# Side-chain replacements in a minibinder for a Leviviricetes coat protein

The target was a coat protein from Leviviricetes, or possibly one domain of it, and the binder was a 72-residue minibinder. All structures and binding outcomes here were predicted by computation, not measured.

Target sequence: MLTDPQSITINGSAISLPRVSVGDLTATYQSADGSTAIRISHTASGRERSLVRLDQNKIGADPFLSTVSKTYLESIYLVIDRPLNGAGFTDTETSQAIAGFLAYCSVAGFADKVIGFQS

Starting design: SNDDAEDAKRPGIILFVIRRDDDGNVEIGMNAVGLSPSMRRRLERLMREFEALGKRKSMEEFEEAMVAILDQ

The two are predicted to dock like this:
Amino acid sequence: MLTDPQSITINGSAISLPRVSVGDLTATYQSADGSTAIRISHTASGRERSLVRLDQNKIGADPFLSTVSKTYLESIYLVIDRPLNGAGFTDTETSQAIAGFLAYCSVAGFADKVIGFQS
Amino acid sequence: SNDDAEDAKRPGIILFVIRRDDDGNVEIGMNAVGLSPSMRRRLERLMREFEALGKRKSMEEFEEAMVAILDQ
């Protein structure tokens, strides 16, 4: 079980995420103002699967009606999907692959390209 | 394909970015490693379907559908 509270730093600002619910192989951590949440869940049926979801919401201007406010939602899902019982890659190899993949996704400008539907 | 035959042994690592607003606009991006071309196409089809349905679908419904594809 992860520590309580969790913390995520976005654009240089650390956001405290107290645990707000816990279930069997699942937990949710949410900021006091409700704008940021992390949900983590695990299953082990046909494959070992871990899901980590970051949710953010904000109120911003409508791009077409600048005096109108809209609610915007963004979810960032990380899915780690592995064969059962350690088939193939070891835990260490998988951890290294996750670290490498997330570092790759974090290169400056890469997120903008993905958001712009570049592949 | 040869990629499909190797799919069951490799870890899949998938990152989705889902953006929504309260007018029903939905945009979904994916970056992934360890997916066969067949699995990638099925997930991309799911993404396009959810973008078209807009606010009629929840994040929980997207997650359930995605998991169902990965379990195939």

The binder's first strand lay alongside a target strand, with backbone hydrogen bonds running from binder G12 and target D81 to binder D22 and target T71. On one face, binder I13 and L15 reached a target helix around F101. On the other, binder F16 and I18 rested on target Y77, and the binder's third helix formed salt bridges with target R49 and R53.

Each step was compared with the parent, meaning the best design up to that point. Residues belong to the binder unless identified as the target's.

## 1. I13T

Put simply, I13T made the binder stick far less tightly in the prediction. In the first strand, I13 had nestled against target A97, I98 and F101; with threonine, the binder could not be placed reliably. A shorter side chain bearing a hydroxyl probably suited this hydrophobic patch poorly.

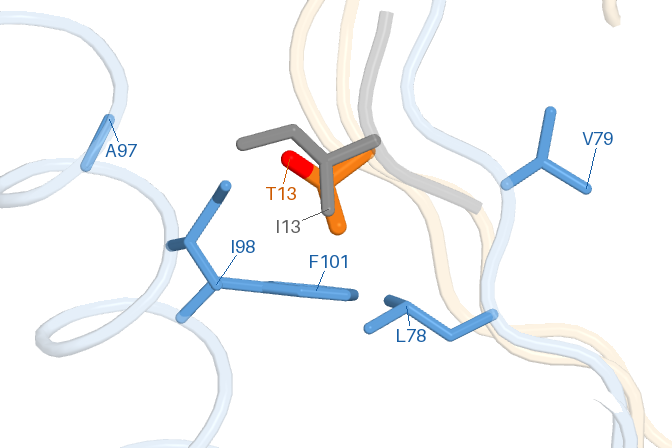
I13T beside target A97, I98 and F101, with the old side chain in gray, the new one in orange and target residues in blue. Throughout, dashed lines are the polar contacts of just the one model drawn; a bond that most other predictions lack is treated as absent in the text.

## 2. E27S

The E27S variant was predicted to bind about as well as the parent. E27, in the second strand, had leaned on target F117, whereas serine made no lasting contact. That interaction appeared dispensable, and the parent was kept.

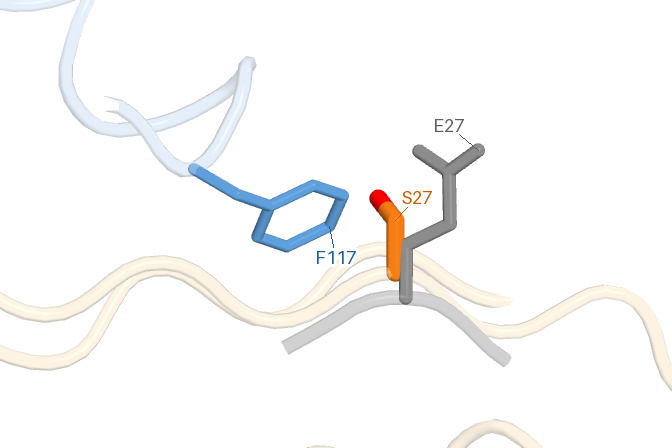
E27S with target F117.

## 3. E63Q

With E63Q, the modelled binder held the target about as firmly as before. E63, in the third helix, had formed a salt bridge with target R53 and a hydrogen bond with target Y77. Glutamine lost both but still lay against target L51 and Y77, suggesting that packing mattered more than charge here. The replacement was not adopted.

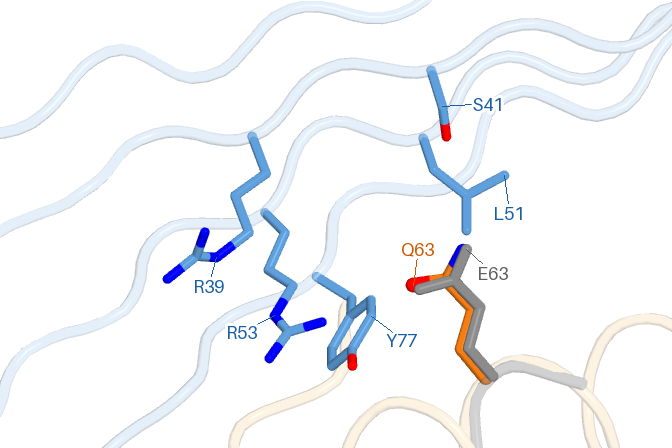
E63Q among target L51, R53 and Y77.

## 4. P11N

P11N made the binder stick more tightly in the prediction, and the variant became the parent. In the loop before the first strand, both proline and asparagine rested on target F89. Binder R10 moved against target R47, close to the like charges of that residue and target R49, while I18 lost its packing on target S75. These contacts did not clearly explain the gain, though removing proline may have let the loop settle more easily.

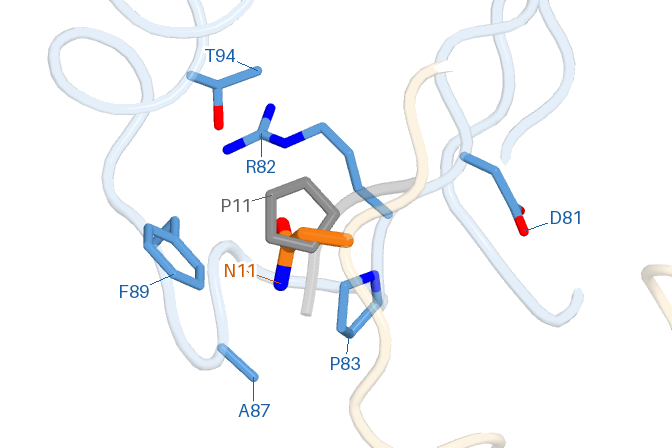
P11N near target R82, F89 and T94.

## 5. A32K, L70I and D71E

The variant with A32K, L70I and D71E was expected to bind far less avidly than the parent. A32, in the second strand, had grazed target F101, while in the third helix L70 had packed against target R49 and D71 had paired with its charge. No dependable binding arrangement emerged afterwards. Lysine beside a hydrophobic patch was a plausible cause, but it could not be separated from the helix changes.

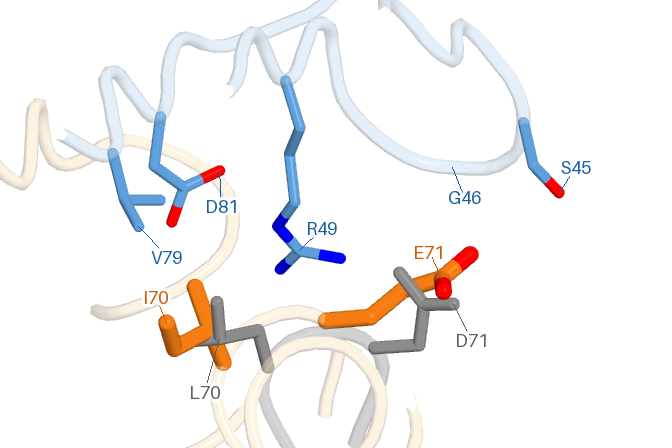
L70I and D71E near target R49, V79 and D81.

## 6. F16Q

With F16Q, the binder's predicted hold was far weaker. F16 had covered target Y77 and V79 from the middle of the first strand, with its backbone bonded to target Y77. Glutamine could in principle make the same backbone bond, yet the binder's placement became uncertain. The strand pairing probably needed support from the aromatic side chain.

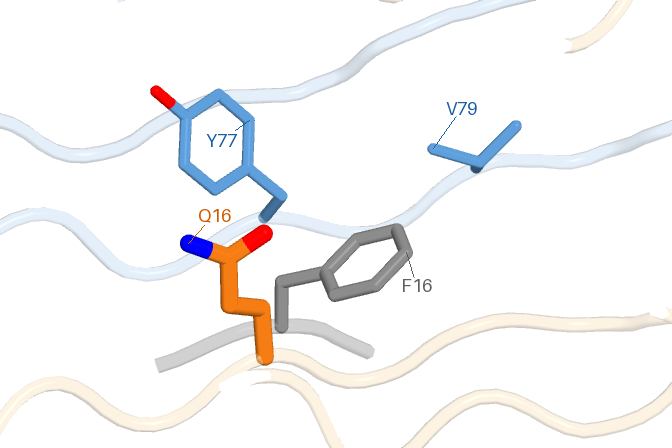
F16Q with target Y77 and V79.

## 7. S58N

In short, S58N left the modelled binder sticking much as before. Neither serine nor asparagine made steady contact with the target from this loop before the third helix, consistent with a mild polar exchange away from the interface. The parent was unchanged.

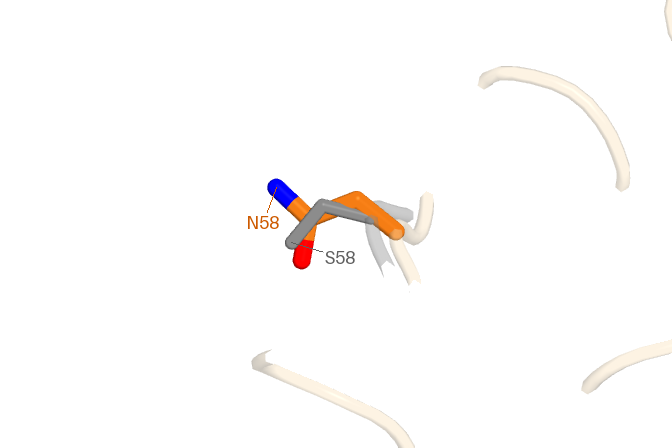
S58N, with no target residue close enough to draw.

## 8. I28S, N31L and M59F

The variant combining I28S, N31L and M59F was predicted to bind far less avidly. In the second strand, I28 had skimmed target F117, and N31 had met target F101 and F110. M59, in the third helix, had lain across target R53, S75 and Y77. The new complex was too uncertain to interpret. Serine may have weakened the binder's core, or phenylalanine may have crowded the interface, but no replacement was tested alone.

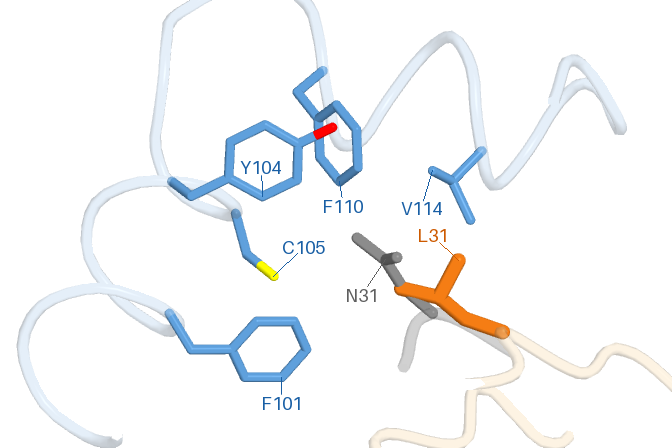
N31L among target F101, C105 and F110.

## 9. D22E

With D22E, the binder was computed to hold the target about as firmly as the parent. In the loop after the first strand, glutamate preserved the packing on target K70 and T71 and the bonds to the latter's backbone. It added another hydrogen bond to target T71, perhaps offset by the cost of ordering a longer side chain. D22 stayed.

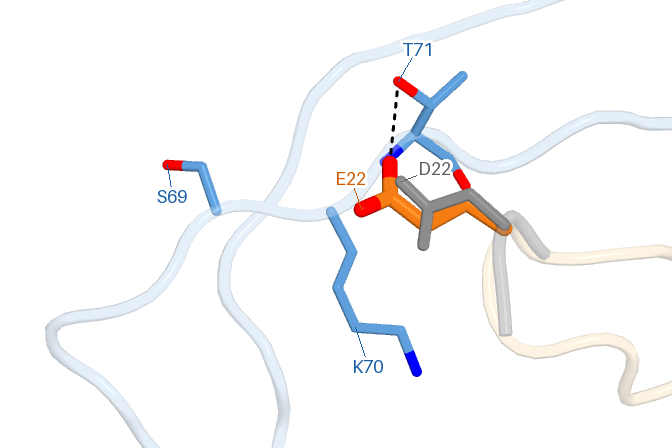
D22E beside target S69, K70 and T71.

## 10. G12R

Put simply, G12R tightened predicted binding, and it was carried forward alongside P11N. At the start of the first strand, glycine had offered only a backbone hydrogen bond to target D81. Arginine kept it, packed against that aspartate and formed a salt bridge with it, despite the nearby positive charges of target R47 and R49. Binder R10 no longer sat close to those arginines, and N11 gained contact with target R82. Added packing, charge pairing or the loop adjustment could each have helped.

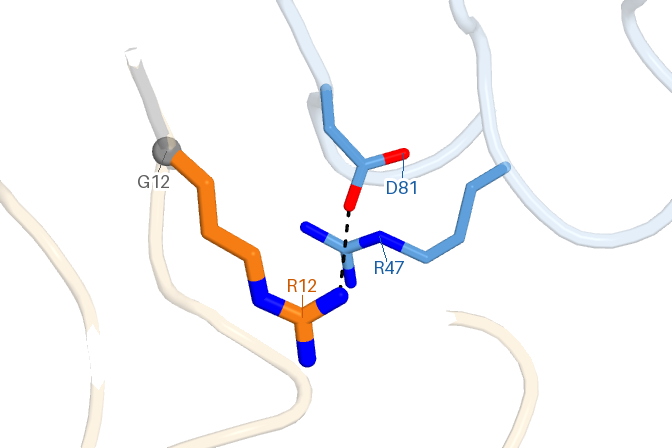
G12R with target R47 and D81.

## 11. M39K, K57P and V67L

The variant carrying M39K, K57P and V67L was expected to bind more avidly, and all three replacements entered the parent. In the third helix, V67 had reached target R49, and leucine extended that contact to target L51. Binder R56 gained packing on target L73, while L70 eased away from target R49.

Position 39 in the second helix and position 57 in a loop had no lasting target contact before or after. Better hydrophobic coverage by leucine was the most visible explanation, but the other replacements might have acted through the binder's fold.

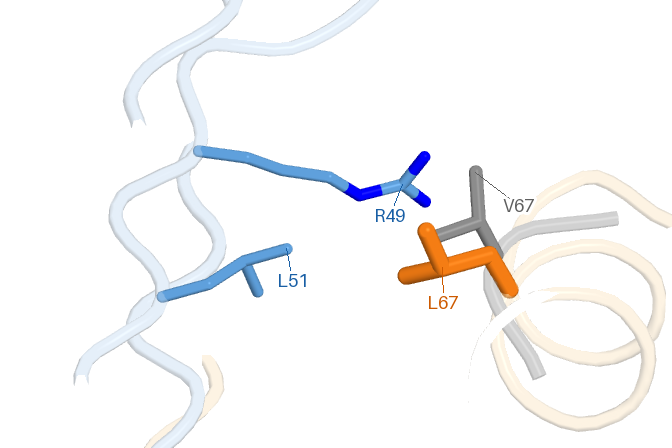
V67L beside target R49 and L51.

## 12. R12I

With R12I, the predicted hold was about as firm as the parent's, and R12 was retained. Isoleucine kept the backbone bond and packing with target D81, while shedding both the salt bridge and the like-charge proximity to target R47 and R49. Those electrostatic changes may have cancelled. Together with step 10, this suggested that a side chain against target D81 mattered more than a positive charge.

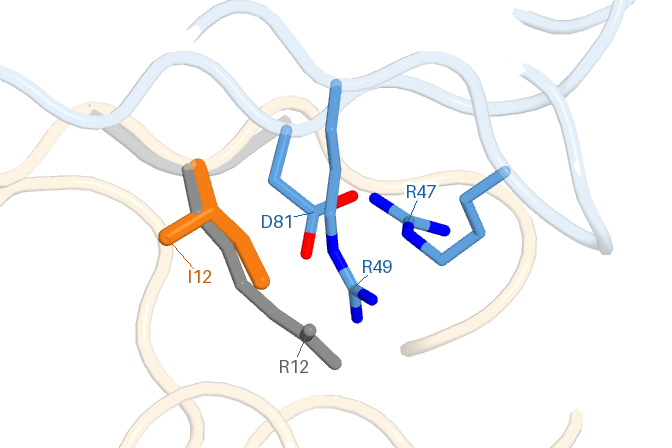
R12I near target R47, R49 and D81.

## 13. R19Q, D22L and A32W

Together, R19Q, D22L and A32W made the modelled binder stick far less tightly. R19, in the first strand, had formed a salt bridge with target E74 and touched target I115. D22 had bonded to target T71, and A32 had lightly brushed target F101. The variant found no convincing position on the target. Lost polar contacts or tryptophan's bulk could have been responsible. As in step 5, A32 was enlarged along with other changes, so its role remained unproven.

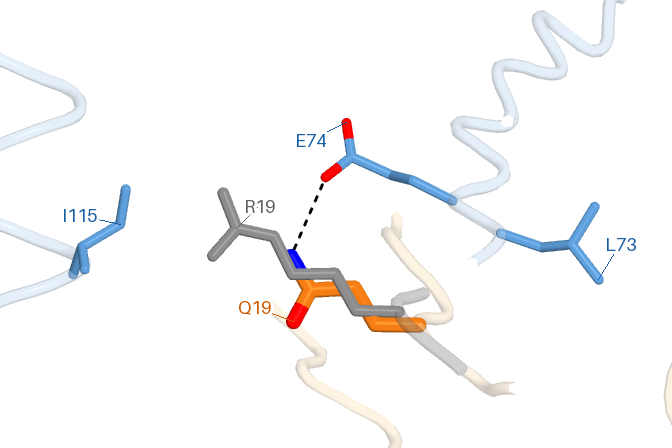
R19Q with target L73, E74 and I115.

## 14. I18Y, R56V and E63G

The variant with I18Y, R56V and E63G was predicted to bind far less avidly. In the first strand, tyrosine kept the backbone bond to target S75 but lost isoleucine's packing on target Y77. Valine in the loop let go of target L73. Glycine gave up E63's interactions with target L51 and R53 and scarcely reached target Y77. Binder D21 also lost its salt bridge to target K70.

Since E63Q had been tolerated, loss of that charge alone was an unlikely cause. Reduced packing around target Y77, or a helix loosened by glycine, seemed more plausible.

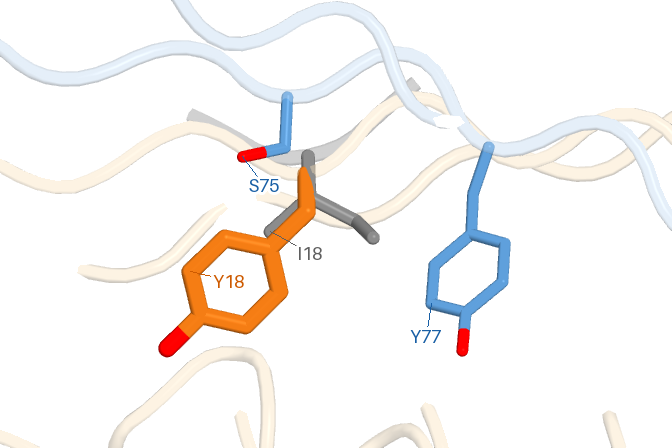
I18Y beside target S75 and Y77.

## 15. L70S

With L70S, the binder held the target far less firmly in the model. Leucine had made only glancing contact with target R49, V79 and D81, and serine still grazed target R49 and D81, so direct contacts explained little. Elsewhere, F16 lost packing on target V79, I18 lost packing on target Y77, and E63 lost its salt bridge to target R53. Leucine may have helped seat the third helix against the rest of the interface.

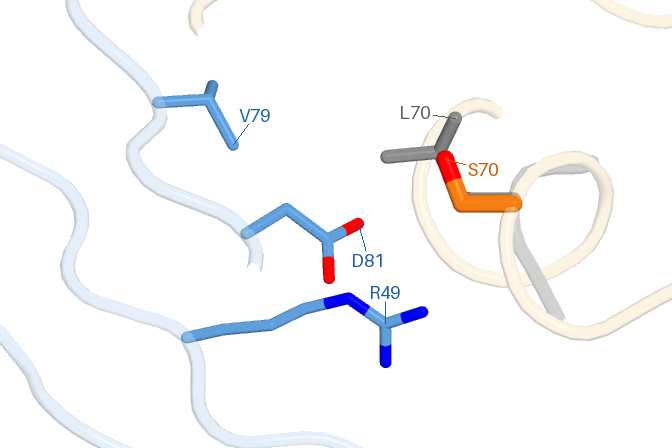
L70S near target R49, V79 and D81.

## 16. M59Q, E63Y and L70Q

In short, M59Q, E63Y and L70Q left predicted binding far weaker. The third helix changed partners. Position 59 moved from target R53, S75 and Y77 to target S41 and L51, and position 63 from target L51, R53 and Y77 to target S41, T43 and R49. Q70 met target R47 and hydrogen-bonded to target R49, while E60 lost its salt bridge to target R53. New polar contacts apparently did not repay the lost coverage of target Y77, though no single replacement could be blamed.

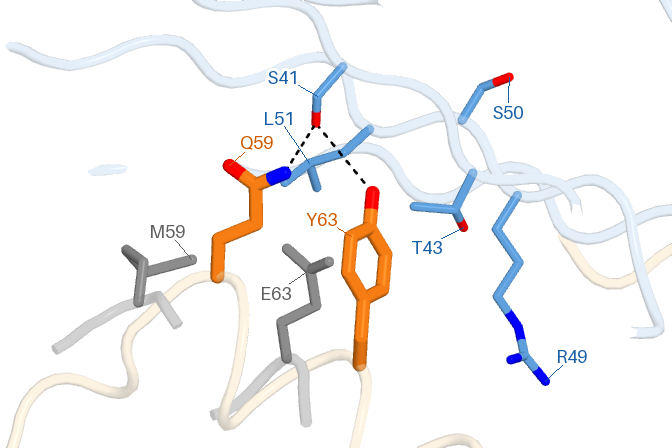
E63Y and M59Q near target S41, T43, R49 and L51, with the old binder laid onto the new pose.

## 17. N11M

The N11M variant was expected to bind about as well as the parent, which was kept. Methionine stayed against target R82 and F89 and traded asparagine's hydrogen bond to target T94 for packing on target T94 and A97. Farther along, F16 and I18 lost some packing. That such different residues performed alike fitted the idea that step 4 had benefited from removing proline.

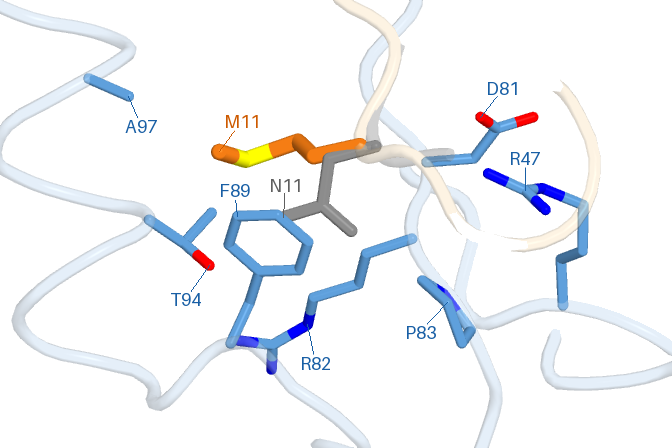
N11M among target R82, F89, T94 and A97.

## 18. I13M, V33N and F62L

With I13M, V33N and F62L, the computed hold was far weaker. Methionine kept isoleucine's contacts and added target I80. In the second strand, asparagine still met target F101, but placed a polar amide where valine had been. In the third helix, leucine lost F62's contact with target Y77. Binder N31, R56 and E60 also lost contacts. Poorer hydrophobic packing around either target ring could have contributed, but the individual effects were unresolved.

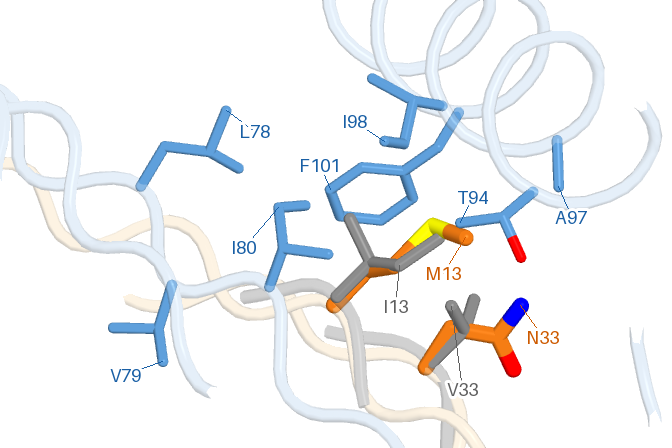
I13M and V33N near target I80, A97, I98 and F101.

## The final design

The best design came from step 11 and carried P11N, G12R, M39K, K57P and V67L. It was predicted to bind far more tightly than the starting design, and its interface was modelled with confidence.

Final sequence: SNDDAEDAKRNRIILFVIRRDDDGNVEIGMNAVGLSPSKRRRLERLMREFEALGKRPSMEEFEEAMLAILDQ

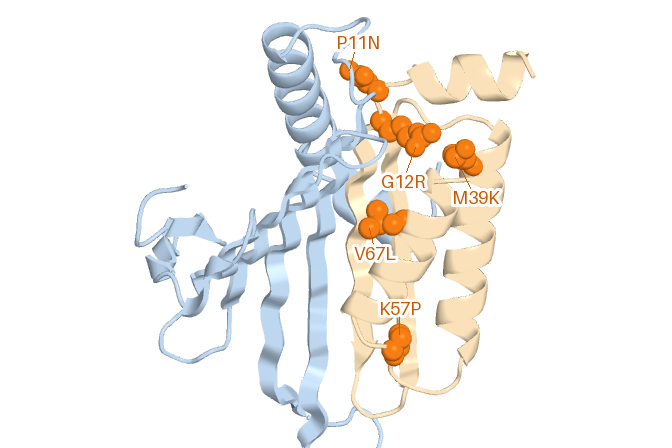
The whole final complex, with the target in pale blue, the binder in pale orange and side chains that differ from the start as orange spheres.

## What this target wants from a binder

The predictions favored a strand paired with target residues 71 to 81 and supported by hydrophobic side chains on both faces. The clearest cases were I13 against target A97, I98 and F101, and F16 over target Y77 and V79. They also favored leucine at position 70, despite its slight direct contact. Combined replacements suggested keeping I18, M59, F62 and a glutamate or glutamine at 63 around target Y77, with leucine at 67 reaching target L51.

At the strand's entrance, the models preferred asparagine or methionine to proline at 11, and arginine or isoleucine to glycine at 12. The salt bridges from positions 12 and 63 were individually dispensable, and an extra hydrogen bond from 22 brought no clear gain. The predictions argued against polar replacements at 13, 16 and 70 and, less certainly, against enlarging A32 or uncovering target Y77.